Side-chain substitutions in a minibinder against a YaeF/YiiX amidase

The starting design is a 65-residue minibinder that lays a helix, a loop and a strand against its target, a permuted papain-like amidase of the YaeF/YiiX (C92) family from Bacillaceae. Every structure here is modeled, and every outcome is a prediction drawn from such a model, not a measurement.

Target sequence: MERHFNVWQENEWVKIKQITDLPFNRYDIYVNDELEATYYRGNSIYIYIGNRRKVNRITIIGFYHFNGVPMGWLEPYQFMTSRDQQERDFLPGDILVASDNVVEFFTGYVGHSAIVVDGTNVIEARGGTPTIQKDSIQQFLEKHPHHAQFRPKSLEMGKAAAAYAENYLRDYQEKVSNGEDKPLFSMKLTQSLEDPWEYIYCSKLVWLSYYYGANYKLENDYLWISPEDLYTNLKENDAFINVYQHEEVEFKVNT

Starting design: SLTKEQLFNEIRKILYFAIPYDSDFIIDNLGDQDIIDRLLEEFGGKIEYIVELVDGIDVYTFRKA

On the binder's first helix, Q6 and E10 lie against target Y222, while I14 and F17 meet a hydrophobic patch around target M187 and W224. At the helix's end, Y21 hydrogen-bonds to target G111 and H112. The loop and first strand, from binder S23 to D28, then follow target residues 185 to 189, partly backbone to backbone. Each candidate is made from the best design so far, the incumbent, and compared with it.

1. What happens when the binder takes I14M and F25Y together? The candidate ranks far worse. In the incumbent, helix residue I14 touches target M187, L189 and W224, and strand residue F25 also meets L189. The variant cannot be placed reliably, so its contacts are unknown. A longer side chain or an added hydroxyl may fit this hydrophobic patch poorly, but neither substitution can be blamed alone.

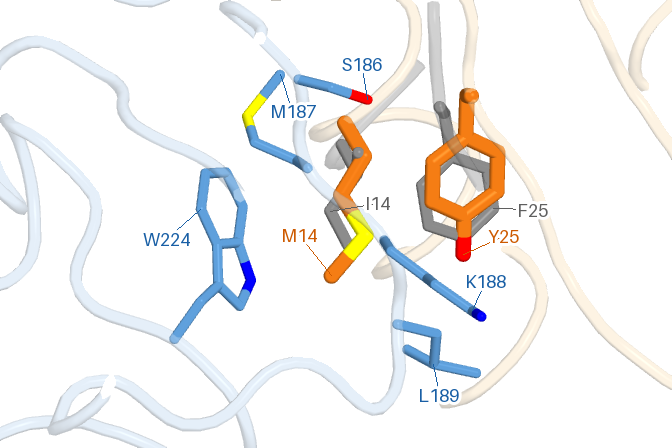
I14M and F25Y near target M187, L189 and W224, with old side chains gray, new ones orange and target residues blue. Only one of the repeated predictions is pictured each time, with dashes for its possible hydrogen bonds; the description keeps to bonds found in a majority of the models.

2. How does Q6F, early in the helix, fare? It ranks worse. Glutamine rests against target Y222, and although phenylalanine could in principle stack with that ring, the model gives no dependable arrangement for the variant. The cause remains open.

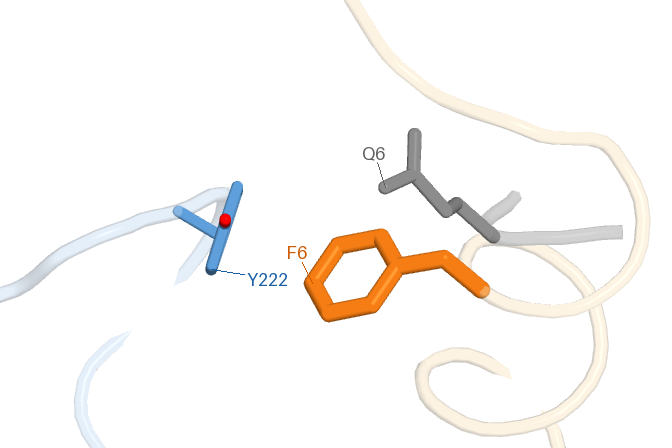
Q6F beside target Y222.

3. Does E10Q, a turn further along, change the ranking? It stays about level, and the incumbent is kept. Glutamine reproduces both the glutamate's contact with target Y222 and its hydrogen bond to target W224, which suggests that the negative charge contributes little.

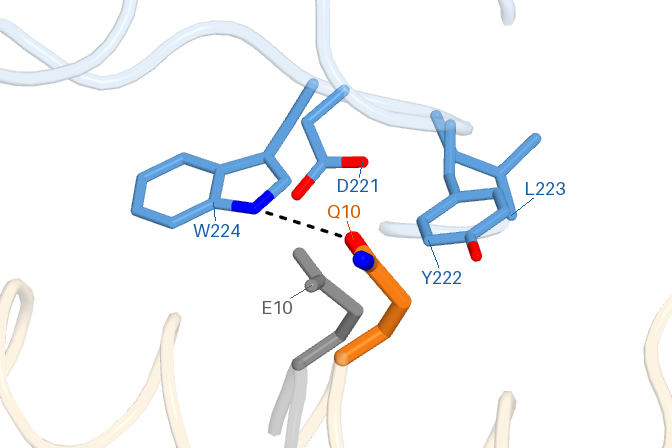
E10Q with target D221, Y222, L223 and W224.

4. What comes of S23A in the loop? This candidate ranks better and becomes the incumbent. Serine touches target F185 and hydrogen-bonds to its backbone, while alanine keeps only the packing. Binder D24 also loses a backbone hydrogen bond to target S186. A methyl group may suit the aromatic neighbor better than a hydroxyl does, though the contacts alone do not explain the gain.

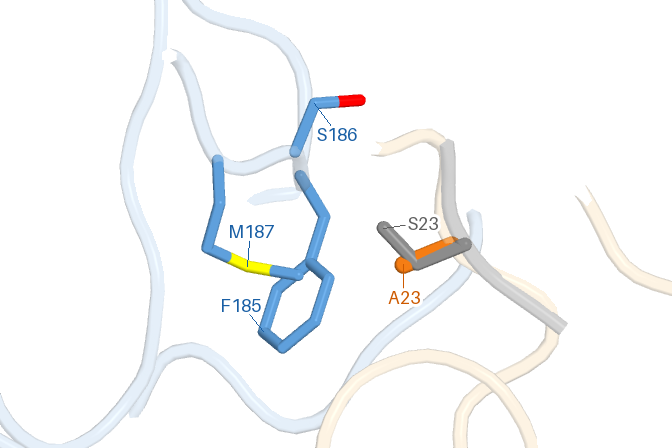
S23A beside target F185, S186 and M187.

5. Where do Y21A and D28E leave the design? They leave it ranking far worse. In the incumbent, Y21 hydrogen-bonds to target H112 and the G111 backbone and lies against R126 and F185, while binder D28, on the strand, forms a salt bridge with target K188. The variant's placement is uncertain. Since glutamate preserves the charge, losing the tyrosine is the likelier cause, but the pair does not isolate it.

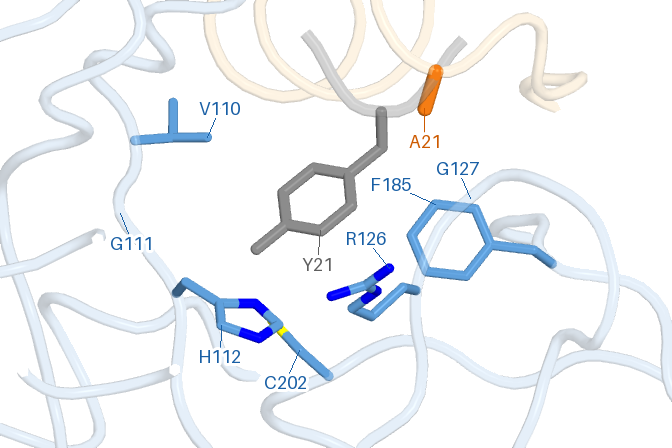
Y21A among target G111, H112, R126 and F185.

6. What is the effect of I14A with Y16T, both in the helix? The pair ranks better, and both are carried forward. A14 still meets target M187 and W224 but leaves L189, and T16 keeps target V253 but leaves T107. Elsewhere, binder L2 reaches target L223, and the binder D24 backbone regains its bond to target S186. Smaller side chains may let the helix settle more comfortably, although their separate contributions are unknown.

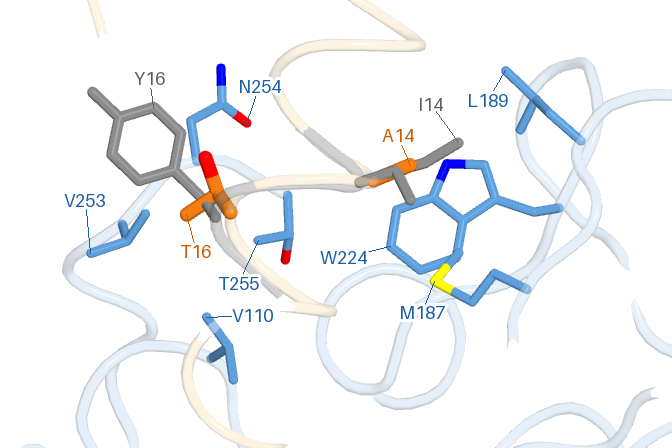
I14A and Y16T with target M187, L189, W224 and V253.

7. How does the strand respond to I27N? The result ranks far worse. Isoleucine only grazes target L189 and T190, and asparagine just brushes L189, but neighboring binder D28 loses its backbone hydrogen bond to target T190. Isoleucine favors strand geometry much more than asparagine does, so its role may be to hold this segment in shape.

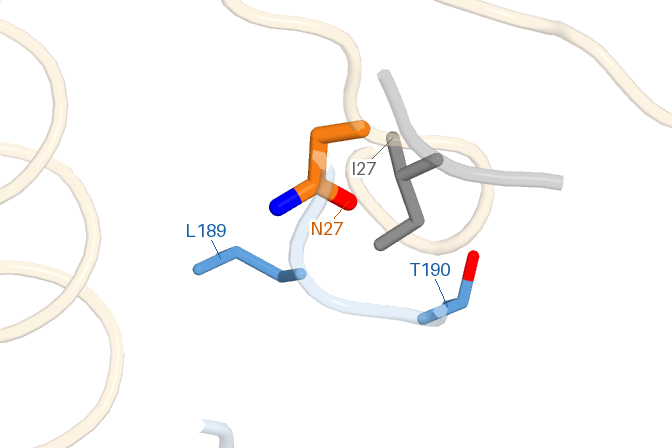
I27N beside target L189 and T190.

8. What about F25R, earlier in that strand? It ranks far worse than the incumbent. Phenylalanine sits against target L189, whereas the arginine variant has no trustworthy modeled position. A long, charged side chain is plausibly a poor partner for that leucine.

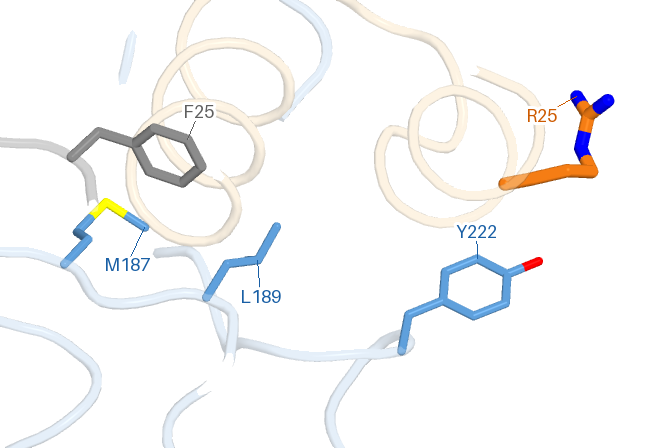
F25R laid onto the earlier design's pose, near target M187, L189 and Y222.

9. And F25V at the same position? This ranks far better and takes over as incumbent. Valine keeps the contact with target L189, while the helix contacts shift. Binder Q6 gains target Y222, binder E10 trades its hydrogen bond to target W224 for contact with L223 and a bond to that residue's backbone, and binder T16 leaves target V253. A compact, hydrophobic residue that favors strands may let both elements seat better.

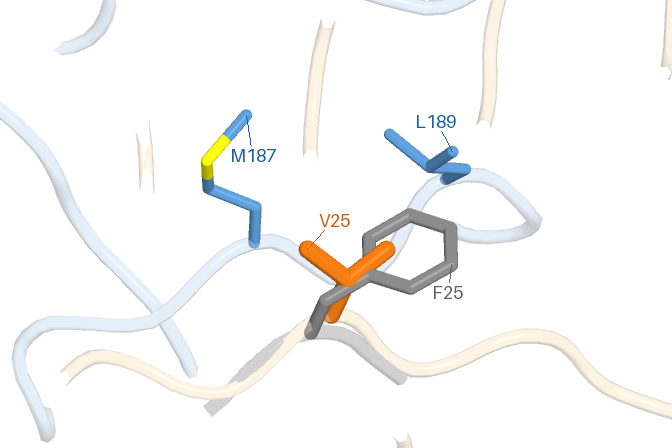
F25V beside target M187 and L189.

10. Does E10Q behave differently in this new incumbent? The ranking is again essentially unchanged, so glutamate stays. Glutamine retains the contacts with target Y222 and L223 and adds a hydrogen bond to the target D221 backbone, while binder K13 gains one to target S226. Such bonds may do little more than replace bonds to water.

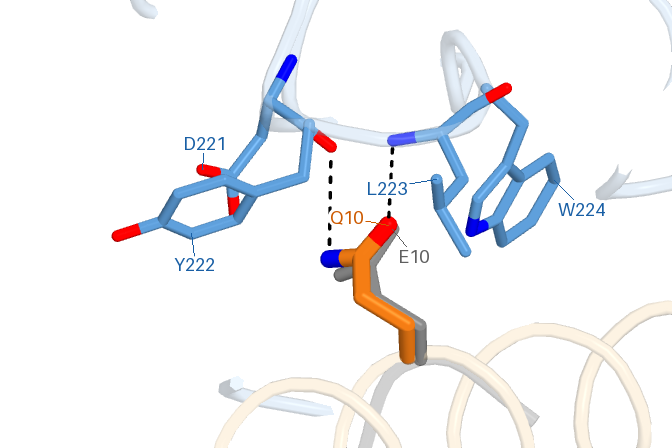
E10Q alongside target residues D221 to W224.

11. What does R12Y do on the helix? It ranks about the same and is not kept. Arginine hardly reaches target T255, whereas tyrosine lies against V253 and T255 and bonds to the N254 backbone. Binder F17 meanwhile loses target V110. The changes may cancel, or contacts with the target's chain end may be worth little.

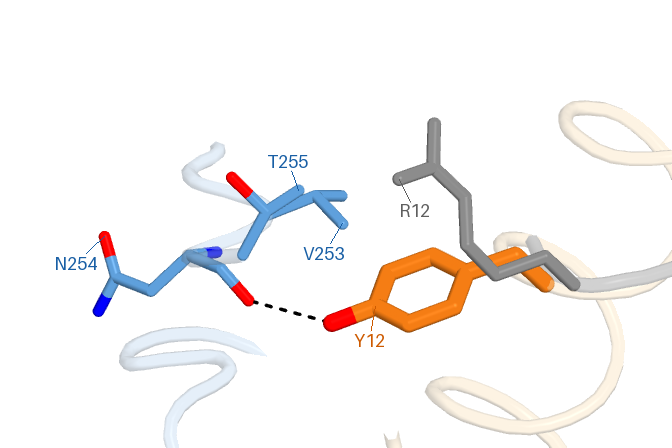
R12Y with target V253, N254 and T255.

12. How do Y21R and A23I fare together? They rank far worse. Arginine keeps the bond to the target G111 backbone and touches T107, but gives up the tyrosine's hydrogen bonds to target N101 and H112 and its contacts with R126 and F185. In the loop, I23 keeps target F185 and adds M187. The lost tyrosine network seems the likelier cause, though crowding by isoleucine cannot be excluded.

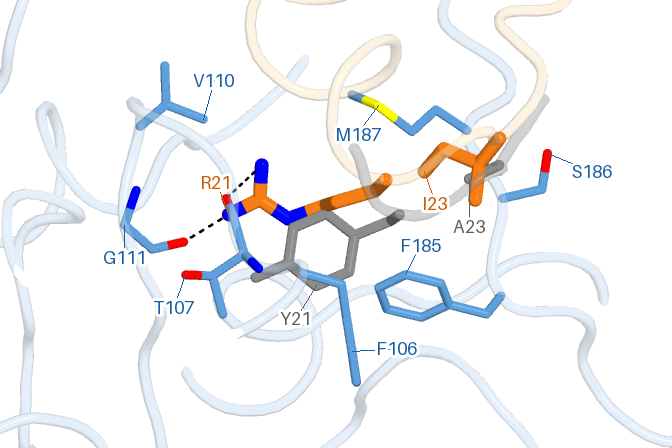
Y21R and A23I near target T107, G111, F185 and M187.

13. What follows from combining E10P and I27Q? The candidate ranks far worse. In the incumbent, E10 meets target Y222 and L223, and I27 meets target L189; the variant's contacts cannot be read with confidence. Proline tends to disrupt a helix, and glutamine puts a polar group at a hydrophobic strand position, so either or both could be responsible.

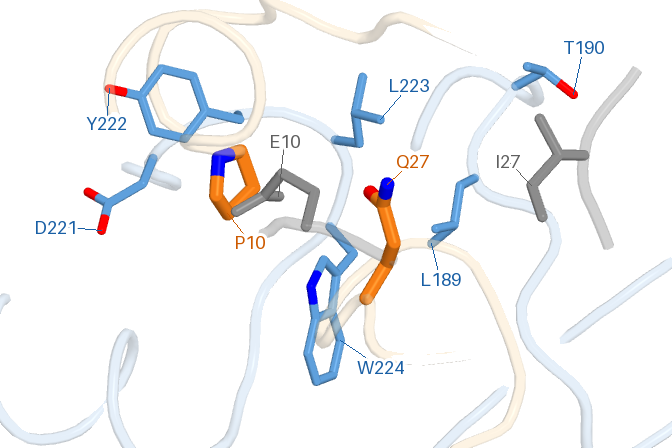
E10P and I27Q laid onto the earlier design's pose, near target L189, Y222 and L223.

14. Where does I26Q, in the middle of the strand, rank? It ranks far worse. The backbone hydrogen bonds to target M187 and L189 survive, as does contact with K188, but packing against target Y199 gives way to a hydrogen bond. That bond apparently cannot make up for a branched hydrophobic side chain lying against the ring.

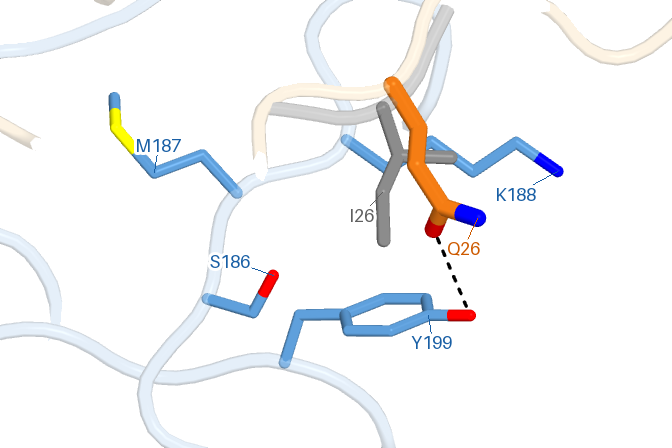
I26Q with target M187, K188 and Y199.

15. What if the helix carries F17N? The design ranks worse. Phenylalanine nestles among target V110, M187, C202, W224 and P227. Of these, asparagine keeps only W224, while bonding to the target G111 backbone. Binder Y21 loses its own bond to G111 and its contact with target R126. New contacts from binder K13 and A18 seem not to compensate for an underfilled hydrophobic pocket.

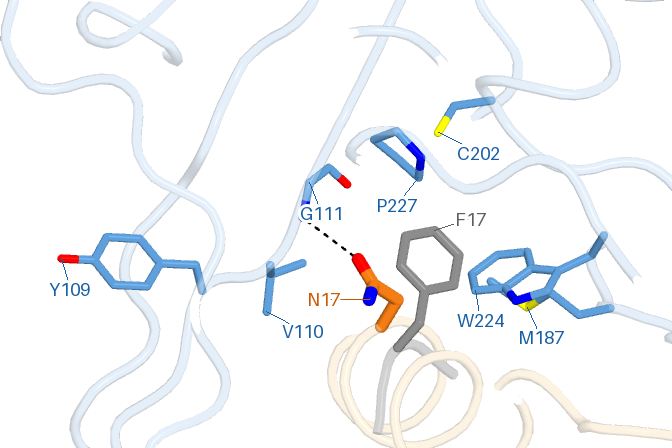
F17N among target V110, G111, M187, C202, W224 and P227.

16. Do E10V and D24T move the ranking? Hardly at all, and neither is carried forward. Valine stays against target Y222 and L223 without the glutamate's hydrogen bond. In the loop, threonine preserves the backbone bonds to target S186 and M187 and adds a side-chain bond to S186. Binder K13 gains target S226, while binder Q6 loses target Y222. Both positions look tolerant, unless opposing effects cancel.

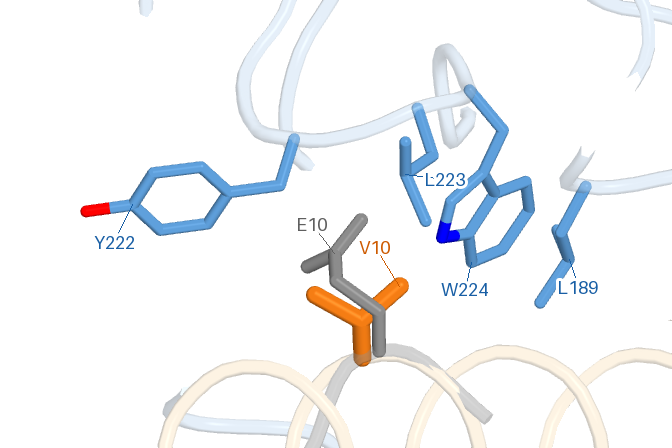
E10V near target L189, Y222, L223 and W224.

17. How does E10T compare on its own? It ranks roughly level, so the incumbent stands. Threonine touches target L223 but loses Y222 and the bond to the L223 backbone. Binder K13 gains a hydrogen bond to target S226 and a salt bridge with E228, while binder F17 loses target V110. The glutamate's particular contacts again appear replaceable.

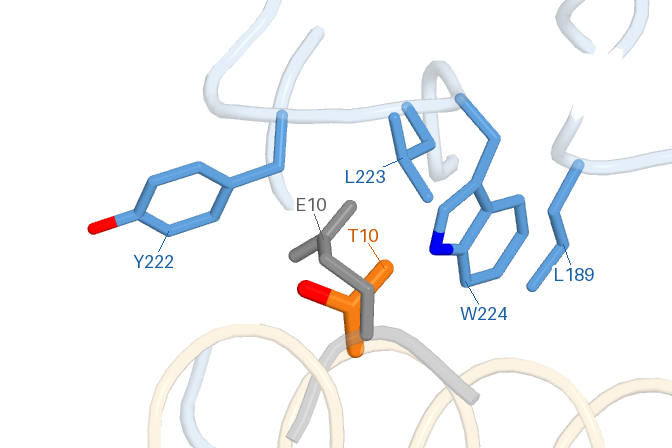
E10T near target Y222, L223 and W224.

18. And what does E10W bring? This one ranks worse. Tryptophan spreads across target L189, Y222, L223 and W224 but drops the bond to the L223 backbone. Binder L2 loses target L223, and binder Q6 loses both its packing and its hydrogen bond with target Y222. Because smaller residues are tolerated here, the bulky ring probably displaces the start of the helix.

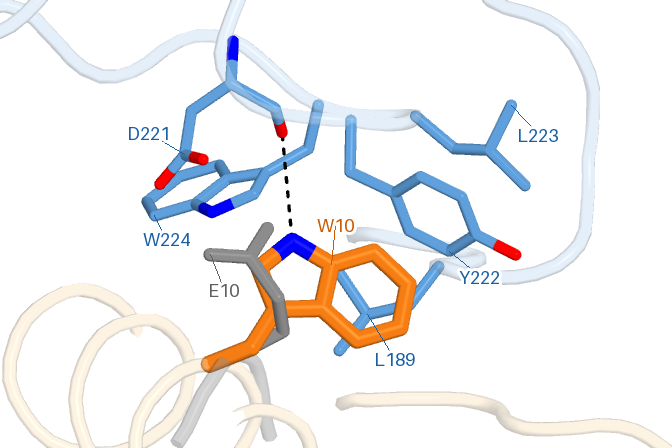
E10W among target L189, Y222, L223 and W224.

The best design overall is candidate 9, which carries S23A, I14A, Y16T and F25V. It ranks far better than the start, and its interface is predicted with confidence.

Final design: SLTKEQLFNEIRKALTFAIPYDADVIIDNLGDQDIIDRLLEEFGGKIEYIVELVDGIDVYTFRKA

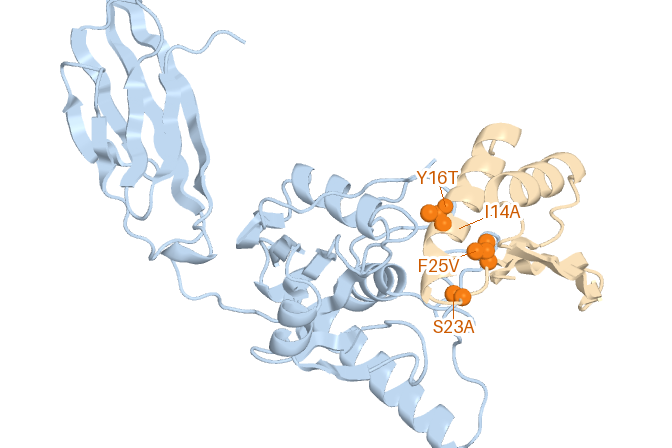
The final complex, with the target pale blue, the binder pale orange and side chains that differ from the start as orange spheres.

What does this target want from a binder? On the helix, the predictions favor aromatic anchors at 17 and 21. F17 fills the hydrophobic pocket around target M187, W224 and P227. Y21 offers a ring to target R126 and F185 and hydrogen bonds to N101, G111 and H112, although its importance is inferred only from paired substitutions. Small residues are favored nearby: alanine at 23 against target F185, and alanine at 14 together with threonine at 16.

Along the strand, the predictions favor branched hydrophobic side chains, with V25 and I27 against target L189 and I26 against target K188 and Y199. The backbones of binder D24 and I26 pair with the target's, and binder D28 meets target K188 and T190, though its contribution is not isolated. Binder position 10 accepts several small or medium side chains, and position 12 takes arginine or tyrosine about equally.

The predictions argue against polar or charged residues at binder positions 25 to 27, against giving up the rings at 17 and 21, and against large aromatics at 6 or 10 beside target Y222. Side chains that fit their site appear to matter more for predicted binding than additional contacts do.